Side-chain swaps in an antibody Fv against YbeY

The surface that the antibody covered on the rRNA maturation RNase YbeY from Candidatus Harrisonbacteria was a group of strands, bearing both aromatic and acidic side chains, together with the neighbouring loops. All structures and outcomes here were predicted by a model, and experiments might show something different.

Target: MKYGSVIVTEKKLEAYKKETAALVRRFLRLMGENDGYVEIYLVGNKFMEKNVLSFPAPNDVPRPDIKGKMLGEVYLNPIYIKSKKENFKYMLIHGLLHLLGYDHKRKTDRIVMEQKENELLVLLLDRQHPKKGKRT

Starting Fv: VH: QVQLQESGPGLVQPSQSLSITCTVSGFSLTDYGVHWVRQSPGKGLEWLGVIYYNGKTNYNAAFISRLSISKDNSKSQVFFKMNSLQTNDTAIYFCVRFRPRPGGLDYWGQGTLVTVSA VL: DVLMTQTPLSLPVSLGDQASISCRSSQTLKNRRGRPRIEWYLQKPGQSPKLLIYKVFFQASGVPDRFSGSGSGTDFTLKISRVEAADLGVYYCFQAFQRPRTFGGGTKLEIK

Here is the predicted structure of the unmutated complex.
């Protein structure tokens, strides 16, 4: 995959792989990250009891093994997301925005990130899905 | 099928140079780095160095003064050269593909035994 | 260099036993906002090493669920929940986080 890898860590999560890869590719194209590369780990509750964790790539740690610009890693738990009645695609977009430097620590930053999330939902996702869950 | 195969001299005398050719198939050297690892009874597994997809190299500091790794992408070959061999360099030498996504040394050659003996 | 110390050096078991192998690094592996790059390899007699676990926790393709990895900081563990004959051999931990990359000394899993 040009824009990233989707790593399935448990057999039951294989069903999410194709959808995740397609969304990542579309997200990175829309955000102008033509050289961007991300790693998405589909994990279960054994690894984490959370919906999504994001780890932006540090600027000072080279990845000479990777073609393009390593943006970071996202760990996504579809089982947890479903159990909390949250939107899977929304949580993935949220995690990806963190890799691009969006955050929600300050009120003004949260507003900007939420505006971007809503824009992307119109372009990529079903807007009727409720937004739930803790974000990191 | 991903495959790596080492071809080396078998027997080398002390102070001589070692040359090993790693021939790969099932993947492109323009997409994957190749690492070199050796295995000896005295020191177990030792990481020696790497040549990345773009031709840049990185060597274990303990070997940097006498180790050179190069490749020919069009021939699907990686070349390992180590100078000034001594008897404690006797080992099985492996070339290994590194999987950059999500990481790990996922395909190993069969290894080639190099014996350094007077 | 980061020294990776494995214990025990030899682990005799009966088939069906649980097995646990420890790997300790000489330095706290740096937290880079991602998982540490600790890998586990199995070398069966007469074979090359094979990747079992990557990024501390995750089974490589084709690796049974009875293999699990855990740990953080300086202490890392490989567990095998029910040892089978195919699991016998030498297990190596490997850190790919700091240069030079270093292997542990190995743990031989063998029948009592």
């Amino acid at each position: 995959m040009k824009y990233g890898s989707v790593i399935v860590t448990e057999k039951k999560l294989e069903a999410y792989k194709k959808e995740t890869a397609a969304l990542v590719r579309r997200f990175l194209r829309l955000m102008g990250e033509n050289d961007g590369y991300v790693e998405i780990y589909l994990v279960g509750n054994k690894f984490m009891e959370k919906n999504v964790l994001s780890f932006p790539a540090p600027n000072d740690v080279p990845r000479p093994d990777i073609k393009g610009k390593m943006l970071g890693e996202v760990y996504l738990n579809p089982i947890y997301i479903k159990s909390k009645k949250e939107n899977f695609k929304y949580m993935l977009i949220h995690g990806l925005l963190h890799l691009l430097g969006y955050d929600h620590k300050r009120k003004t930053d949260r507003i900007v990130m939420e505006q971007k999330e809503n824009e992307l939902l119109v372009l990529l996702l079903d807007r009727q899905h409720p937004k739930k869950g803790k974000r990191t | 099928q991903v495959q790596l195969q080492e071809s080396g001299p078998g027997l080398v005398q002390p102070s001589q140079s070692l040359s090993i050719t790693c021939t790969v198939s099932g993947f492109s050297l323009t997409d994957y780095g190749v690492h070199w690892v050796r295995q000896s009874p005295g020191k177990g597994l030792e990481w020696l160095g790497v040549i990345y997809y773009n031709g840049k190299t990185n060597y274990n500091a303990a070997f940097i003064s006498r180790l050179s790794i190069s490749k020919d992408n069009s021939k699907s070959q990686v070349f390992f050269k180590m100078n000034s061999l001594q008897t404690n360099d006797t080992a099985i030498y492996f070339c290994v593909r590194f999987r950059p996504r999500p990481g790990g040394l996922d395909y190993w050659g069969q290894g080639t035994l190099v014996t350094v003996s007077a | 260099d980061v020294l990776m110390t494995q214990t025990p050096l030899s682990l005799p078991v009966s088939l069906g036993d649980q097995a646990s192998i420890s790997c300790r690094s000489s330095q706290t592996l740096k937290n880079r906002r991602g998982r540490p790059r600790i890998e586990w390899y199995l070398q069966k007699p007469g074979q090359s090493p094979k990747l079992l676990i990557y990024k501390v926790f995750f089974q490589a393709s084709g690796v049974p669920d009875r293999f699990s990895g855990s740990g953080s900081g300086t202490d890392f563990t490989l567990k095998i929940s029910r040892v089978e004959a195919a699991d016998l051999g030498v297990y190596y931990c490997f850190q790919a986080f700091q240069r030079p990359r270093t292997f542990g000394g190995g743990t031989k899993l063998e029948i009592k």

Numbering is sequential along each chain. At the start, the heavy chain held the target loop from R63 to K67, with heavy-chain T30 and D31 meeting K67, and its third CDR reached across to target Y37 and Y41. The light chain lay over target Y41, F47, E73 and Y75. This design was the initial running best.

The first variant, F to I at light-chain position 57, was predicted to be neutral and was not kept. Isoleucine touched target F47 as phenylalanine had, so an aromatic ring seemed unnecessary. Nearby, light-chain K55 lost its salt bridge to target E39 and its hydrogen bond to Y41, at no evident net cost.

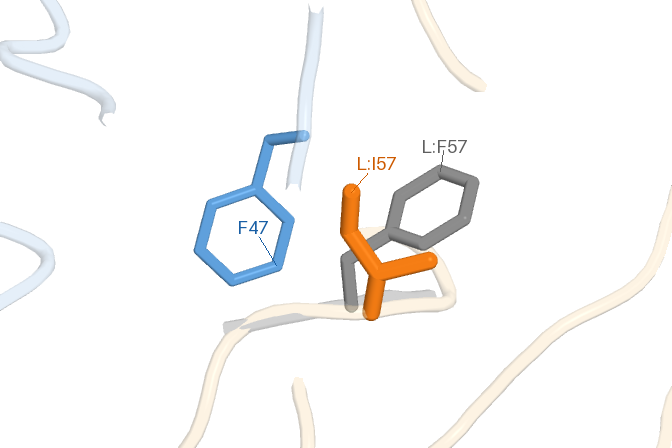
Light-chain F57I beside target F47, with the old side chain gray, the new one orange and target residues blue. Throughout, dashed lines are the polar contacts of just the one model drawn; some don't hold up in repeat predictions, and the text doesn't count them.

Swapping R to Q at light-chain position 37 also left the ranking about level, and the arginine stayed. It had formed a salt bridge with target E73 while pressing against the like-charged R63. Glutamine made no lasting contact, so it may have shed an attraction and a repulsion that roughly cancelled.

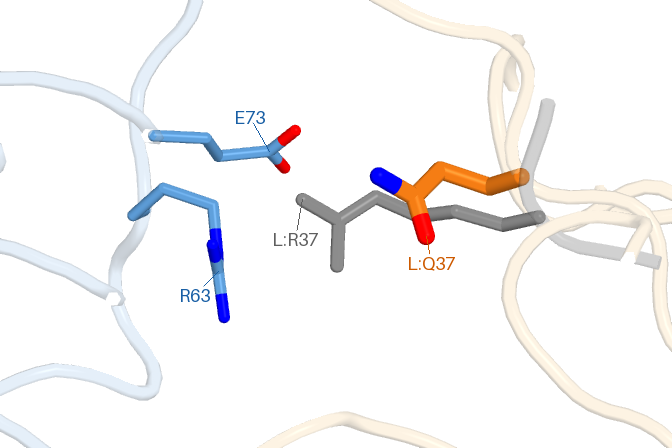
Light-chain R37Q with target R63 and E73.

With Y to R at heavy-chain position 52, the variant ranked far worse. The tyrosine, in the second CDR, had rested against target P64 and D65; with arginine, the Fv could not be placed reliably. A flexible, charged side chain was probably a poor substitute for a flat ring against proline, even with an aspartate nearby.

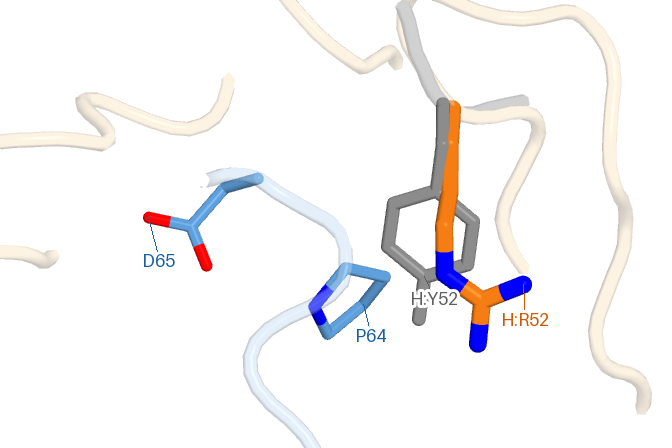
Heavy-chain Y52R with target P64 and D65.

I to L at light-chain position 38 made no appreciable difference to the ranking and was set aside. Neither side chain had a consistent contact with the target.

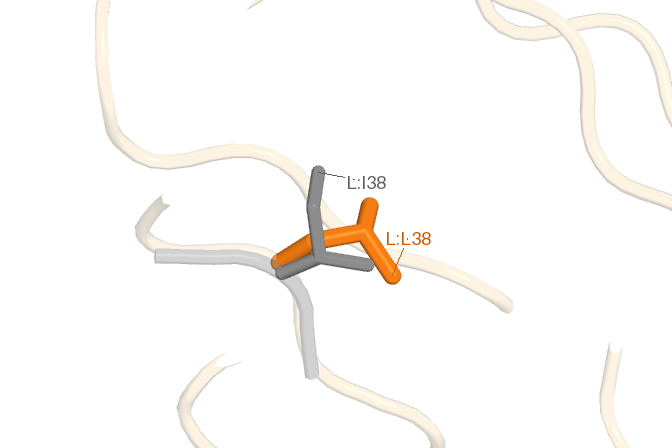
Light-chain I38L, with no target residue close enough to be drawn.

A variant combining Y to I at heavy-chain position 52 with Y to V at light-chain position 54 scored far below the running best. No dependable binding geometry emerged. One swap removed the ring on target P64 and D65, and the other shortened a framework residue that had only grazed target I7 and Y41. The earlier arginine result made position 52 the likelier cause, though the two were not separated.

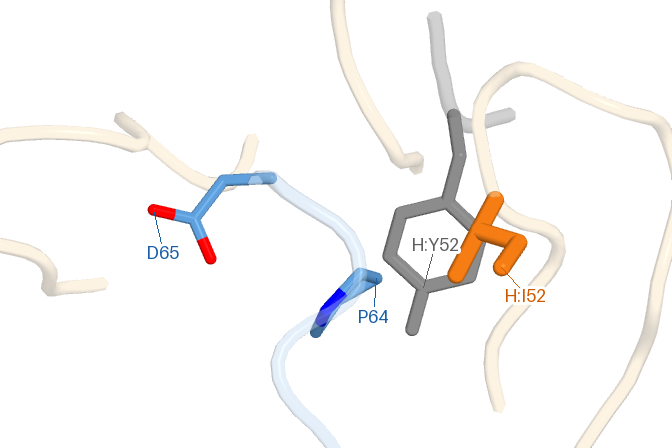
Heavy-chain Y52I with target P64 and D65.

G to L at light-chain position 34, together with R to L at light-chain position 35, improved the modelled interface greatly, and this became the running best. The glycine had made no regular contact, whereas L34 reached target P58 and E73. L35 kept the arginine's contact with target Y75 and added F47. Light-chain N31 also settled against target P58, while light-chain K55 lost its polar links to target E39 and Y41. Covering aromatic and proline surfaces with nonpolar side chains plausibly explained the gain, which belonged to the pair.

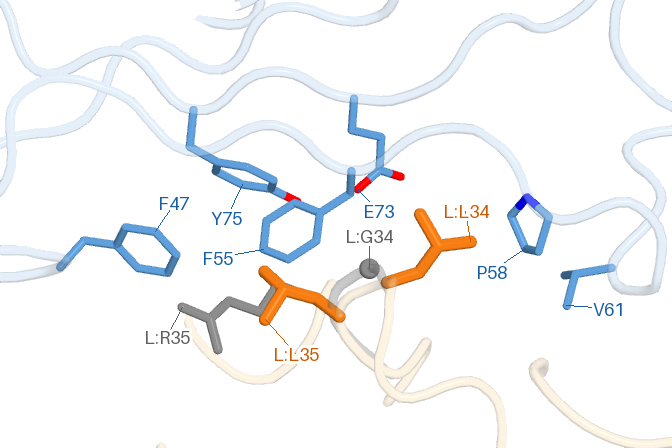
Light-chain G34L and R35L near target F47, P58, E73 and Y75.

Next, F to L at heavy-chain position 98 and F to D at light-chain position 97 scored about level with the running best, which stood. The phenylalanines had touched target D65 and V61, respectively, and neither replacement kept its contact. Light-chain N31 also came away from target P58. These contacts apparently contributed little.

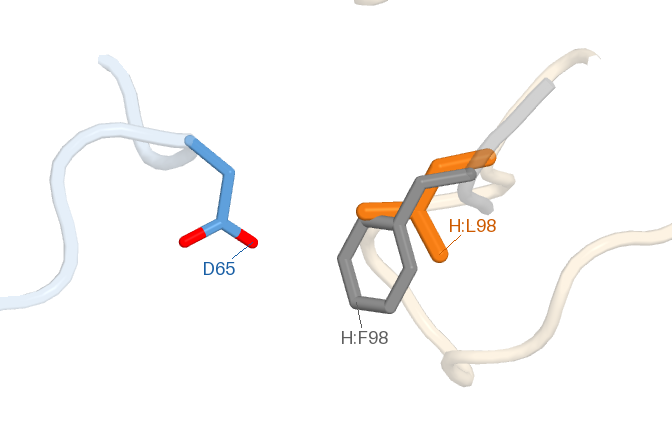
Heavy-chain F98L beside target D65.

The modelled interface deteriorated with Y to F at heavy-chain position 52 and Y to Q at heavy-chain position 53. F52 still lay on target P64 but no longer on D65. Y53 had stretched along target D65, I66 and K67, whereas glutamine only brushed D65. Heavy-chain T30 and D31 lost their hold on K67, and heavy-chain F98 left D65. Heavy-chain R101 gained a salt bridge and a hydrogen bond to D65, evidently too little to compensate. The tyrosines seemed to help seat the whole loop.

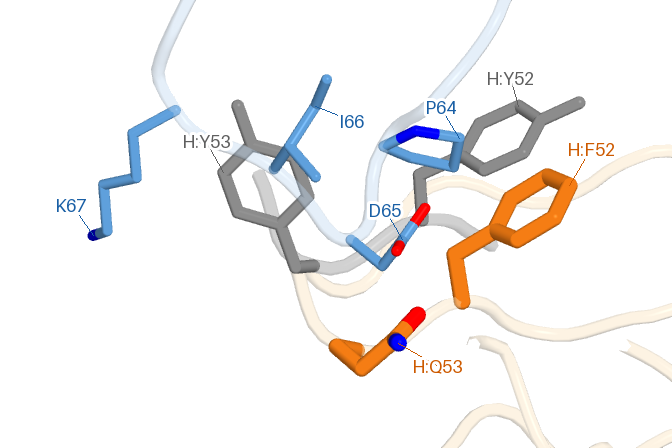
Heavy-chain Y52F and Y53Q along target P64, D65, I66 and K67.

Y to S at heavy-chain position 53, with P to Y at heavy-chain position 102, was predicted to be strongly deleterious. The model found no convincing arrangement for the complex. Serine was probably too short to cover the target loop, while tyrosine put a bulky, less constrained residue where proline had fitted against target I7 and Y41. Either could have been responsible.

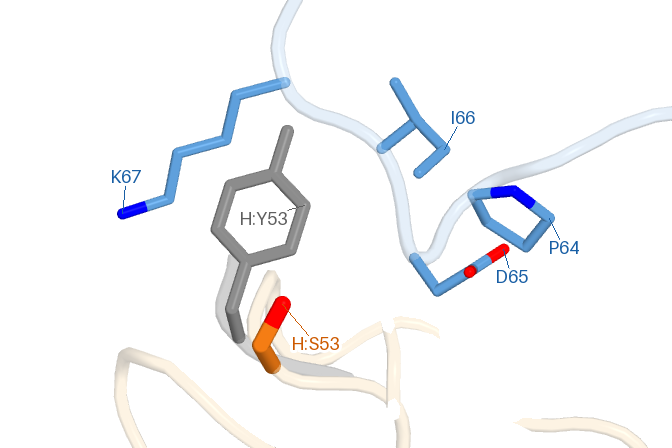
Heavy-chain Y53S with target P64, D65, I66 and K67.

Pairing P to L at heavy-chain position 102 with Y to M at light-chain position 54 likewise ranked far worse, leaving the Fv's placement uncertain. Both original residues had touched target I7, and the proline also met Y41. Since both replacements were hydrophobic, shape or backbone rigidity may have mattered more here than nonpolar character alone.

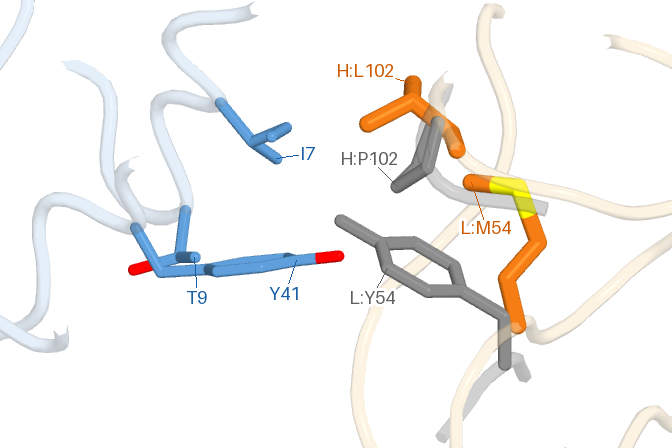
Heavy-chain P102L and light-chain Y54M near target I7, T9 and Y41.

Y to G at heavy-chain position 53 and L to F at light-chain position 35 were predicted to destabilize the complex severely. No trustworthy structure resulted. Glycine removed the ring lying along target D65 to K67, and phenylalanine may have crowded the leucine's place against target F47 and Y75. Every variant lacking heavy-chain Y53 had now scored lower, although each carried a second swap.

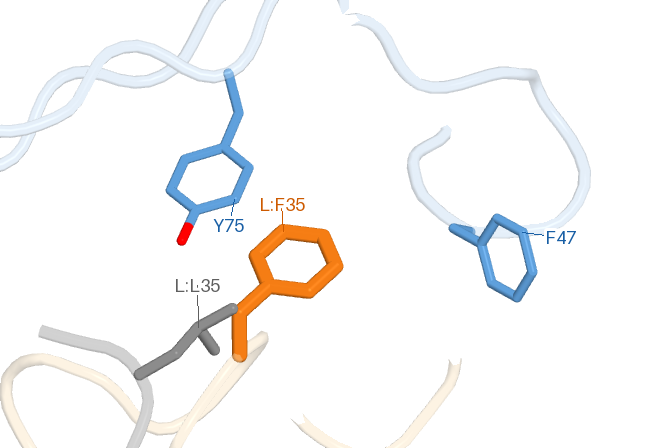
Light-chain L35F with target F47 and Y75.

F to I at heavy-chain position 98, combined with F to I at light-chain position 57, scored above the running best and replaced it. I98 gave up the contact with target D65, I57 stayed on target F47, and the Fv shifted on the surface. Heavy-chain R101 left target S5, lost its hydrogen bond to Y37 and picked up M1 and V6, while light-chain R32 reached target P58. The swap at 57 had been neutral alone in the starting design, so the gain may have come from the repositioning; the local contacts did not explain it.

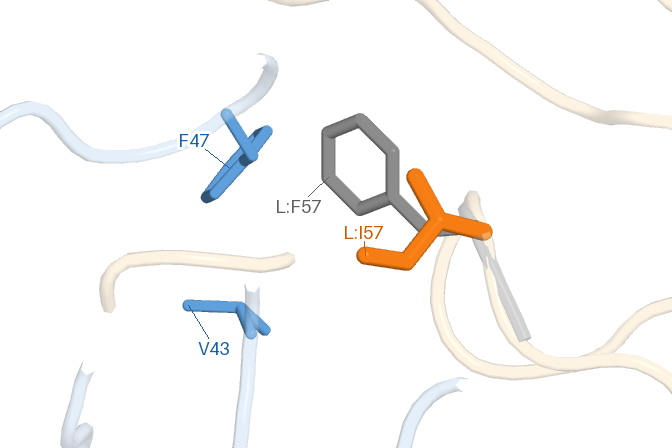
Light-chain F57I near target V43 and F47, with the old binder laid onto the new pose.

With R to D at heavy-chain position 101 and F to N at light-chain position 58, the score fell far below the running best. The docking became unreliable. The arginine had lain against target M1, V6, Y37 and I66, and aspartate would bring a negative charge near target E39. F58 had covered target V8, T9, E10, Y41 and V43, a broad patch that a small polar asparagine would cover poorly.

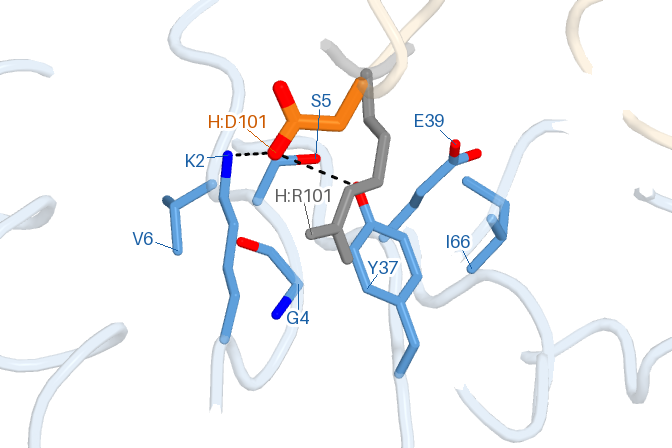
Heavy-chain R101D among target V6, Y37, E39 and I66.

R to G at heavy-chain position 101, on its own, was predicted to be beneficial and became the running best. The arginine's side-chain contacts disappeared, and the glycine backbone hydrogen-bonded to target R63 and D65. Glycine's small size and conformational freedom probably let the main chain approach that loop. The preceding loss was therefore unlikely to have come merely from removing arginine.

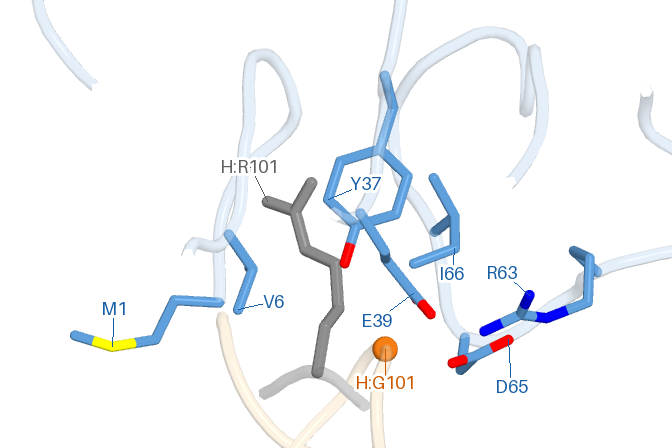
Heavy-chain R101G with target M1, V6, Y37, R63, D65 and I66.

R to N at light-chain position 33 and L to G at light-chain position 34 proved neutral in the prediction and were not carried forward. R33 had made a salt bridge to target E73 close to the like-charged R63; asparagine touched P58 instead. L34, by now against target L53, F55 and Y75, gave way to a glycine that only skimmed the surface. This hinted that L35 was the more important leucine, although the swap at 33 could have masked a loss.

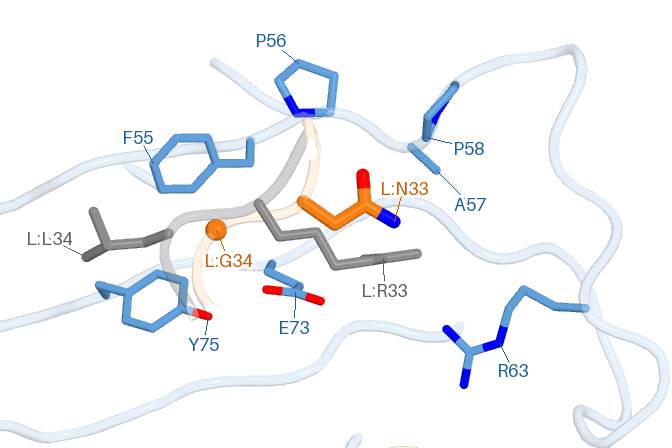
Light-chain R33N and L34G near target F55, P58, R63, E73 and Y75.

G to N at heavy-chain position 101, with R to E at light-chain position 37, ranked worse. Asparagine lay against target Y37 and hydrogen-bonded to it, but the backbone bonds to R63 and D65 were gone, and heavy-chain P100 lost target M1. E37 exchanged one like-charged neighbour, target R63, for another, E73. Either swap might account for the decline.

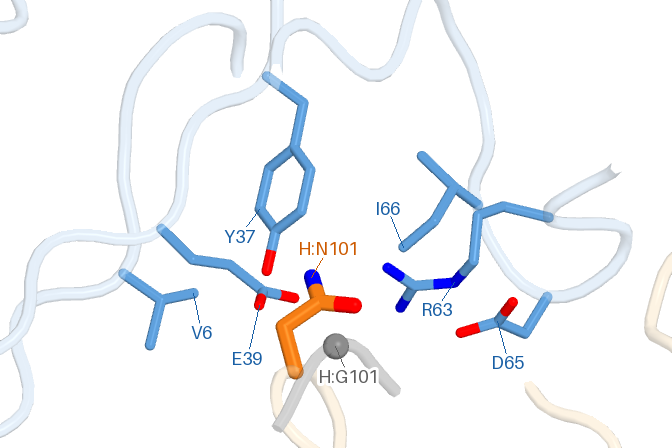
Heavy-chain G101N with target Y37, R63 and D65.

The overall best design carried G to L at 34, R to L at 35 and F to I at 57 in the light chain, and F to I at 98 and R to G at 101 in the heavy chain. It ranked far better than the start, with a confidently predicted interface in which light-chain Q59, V63 and D65 also engaged target K11.

Final Fv: VH: QVQLQESGPGLVQPSQSLSITCTVSGFSLTDYGVHWVRQSPGKGLEWLGVIYYNGKTNYNAAFISRLSISKDNSKSQVFFKMNSLQTNDTAIYFCVRIRPGPGGLDYWGQGTLVTVSA VL: DVLMTQTPLSLPVSLGDQASISCRSSQTLKNRRLLPRIEWYLQKPGQSPKLLIYKVIFQASGVPDRFSGSGSGTDFTLKISRVEAADLGVYYCFQAFQRPRTFGGGTKLEIK

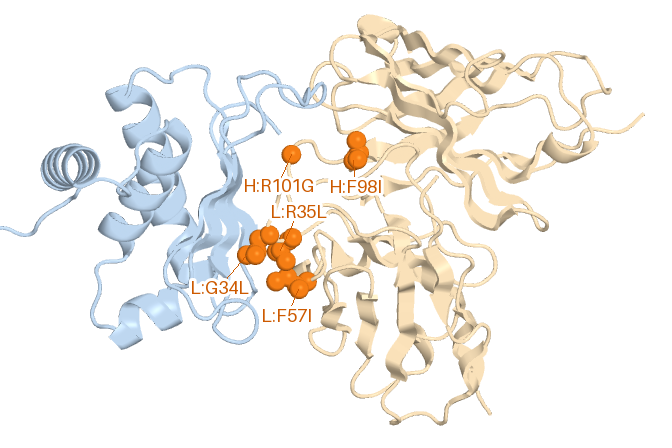
The final complex, with the target pale blue, the binder pale orange and side chains that differ from the start as orange spheres.

Along the target's R63 to K67 loop, the predictions favored tyrosines at heavy-chain 52 and 53, with T30 and D31 meeting K67, and glycine at heavy-chain 101 for backbone hydrogen bonds. On the strands around target V8 and Y41, they supported keeping heavy-chain P102 and light-chain Y54 and F58, though these were only changed in pairs. Near target F47 and Y75, they favored aliphatic side chains: leucine at light-chain 35, perhaps also at 34, with isoleucine sufficient at 57. Heavy-chain 98 needed no direct contact, and charges between target R63 and E73 seemed to offer little, since either sign met a like-charged neighbour. The changes to avoid, on these predictions, were stripping the rings from the target loop, replacing the proline at heavy-chain 102, and putting small polar or acidic residues over the nonpolar strand surface.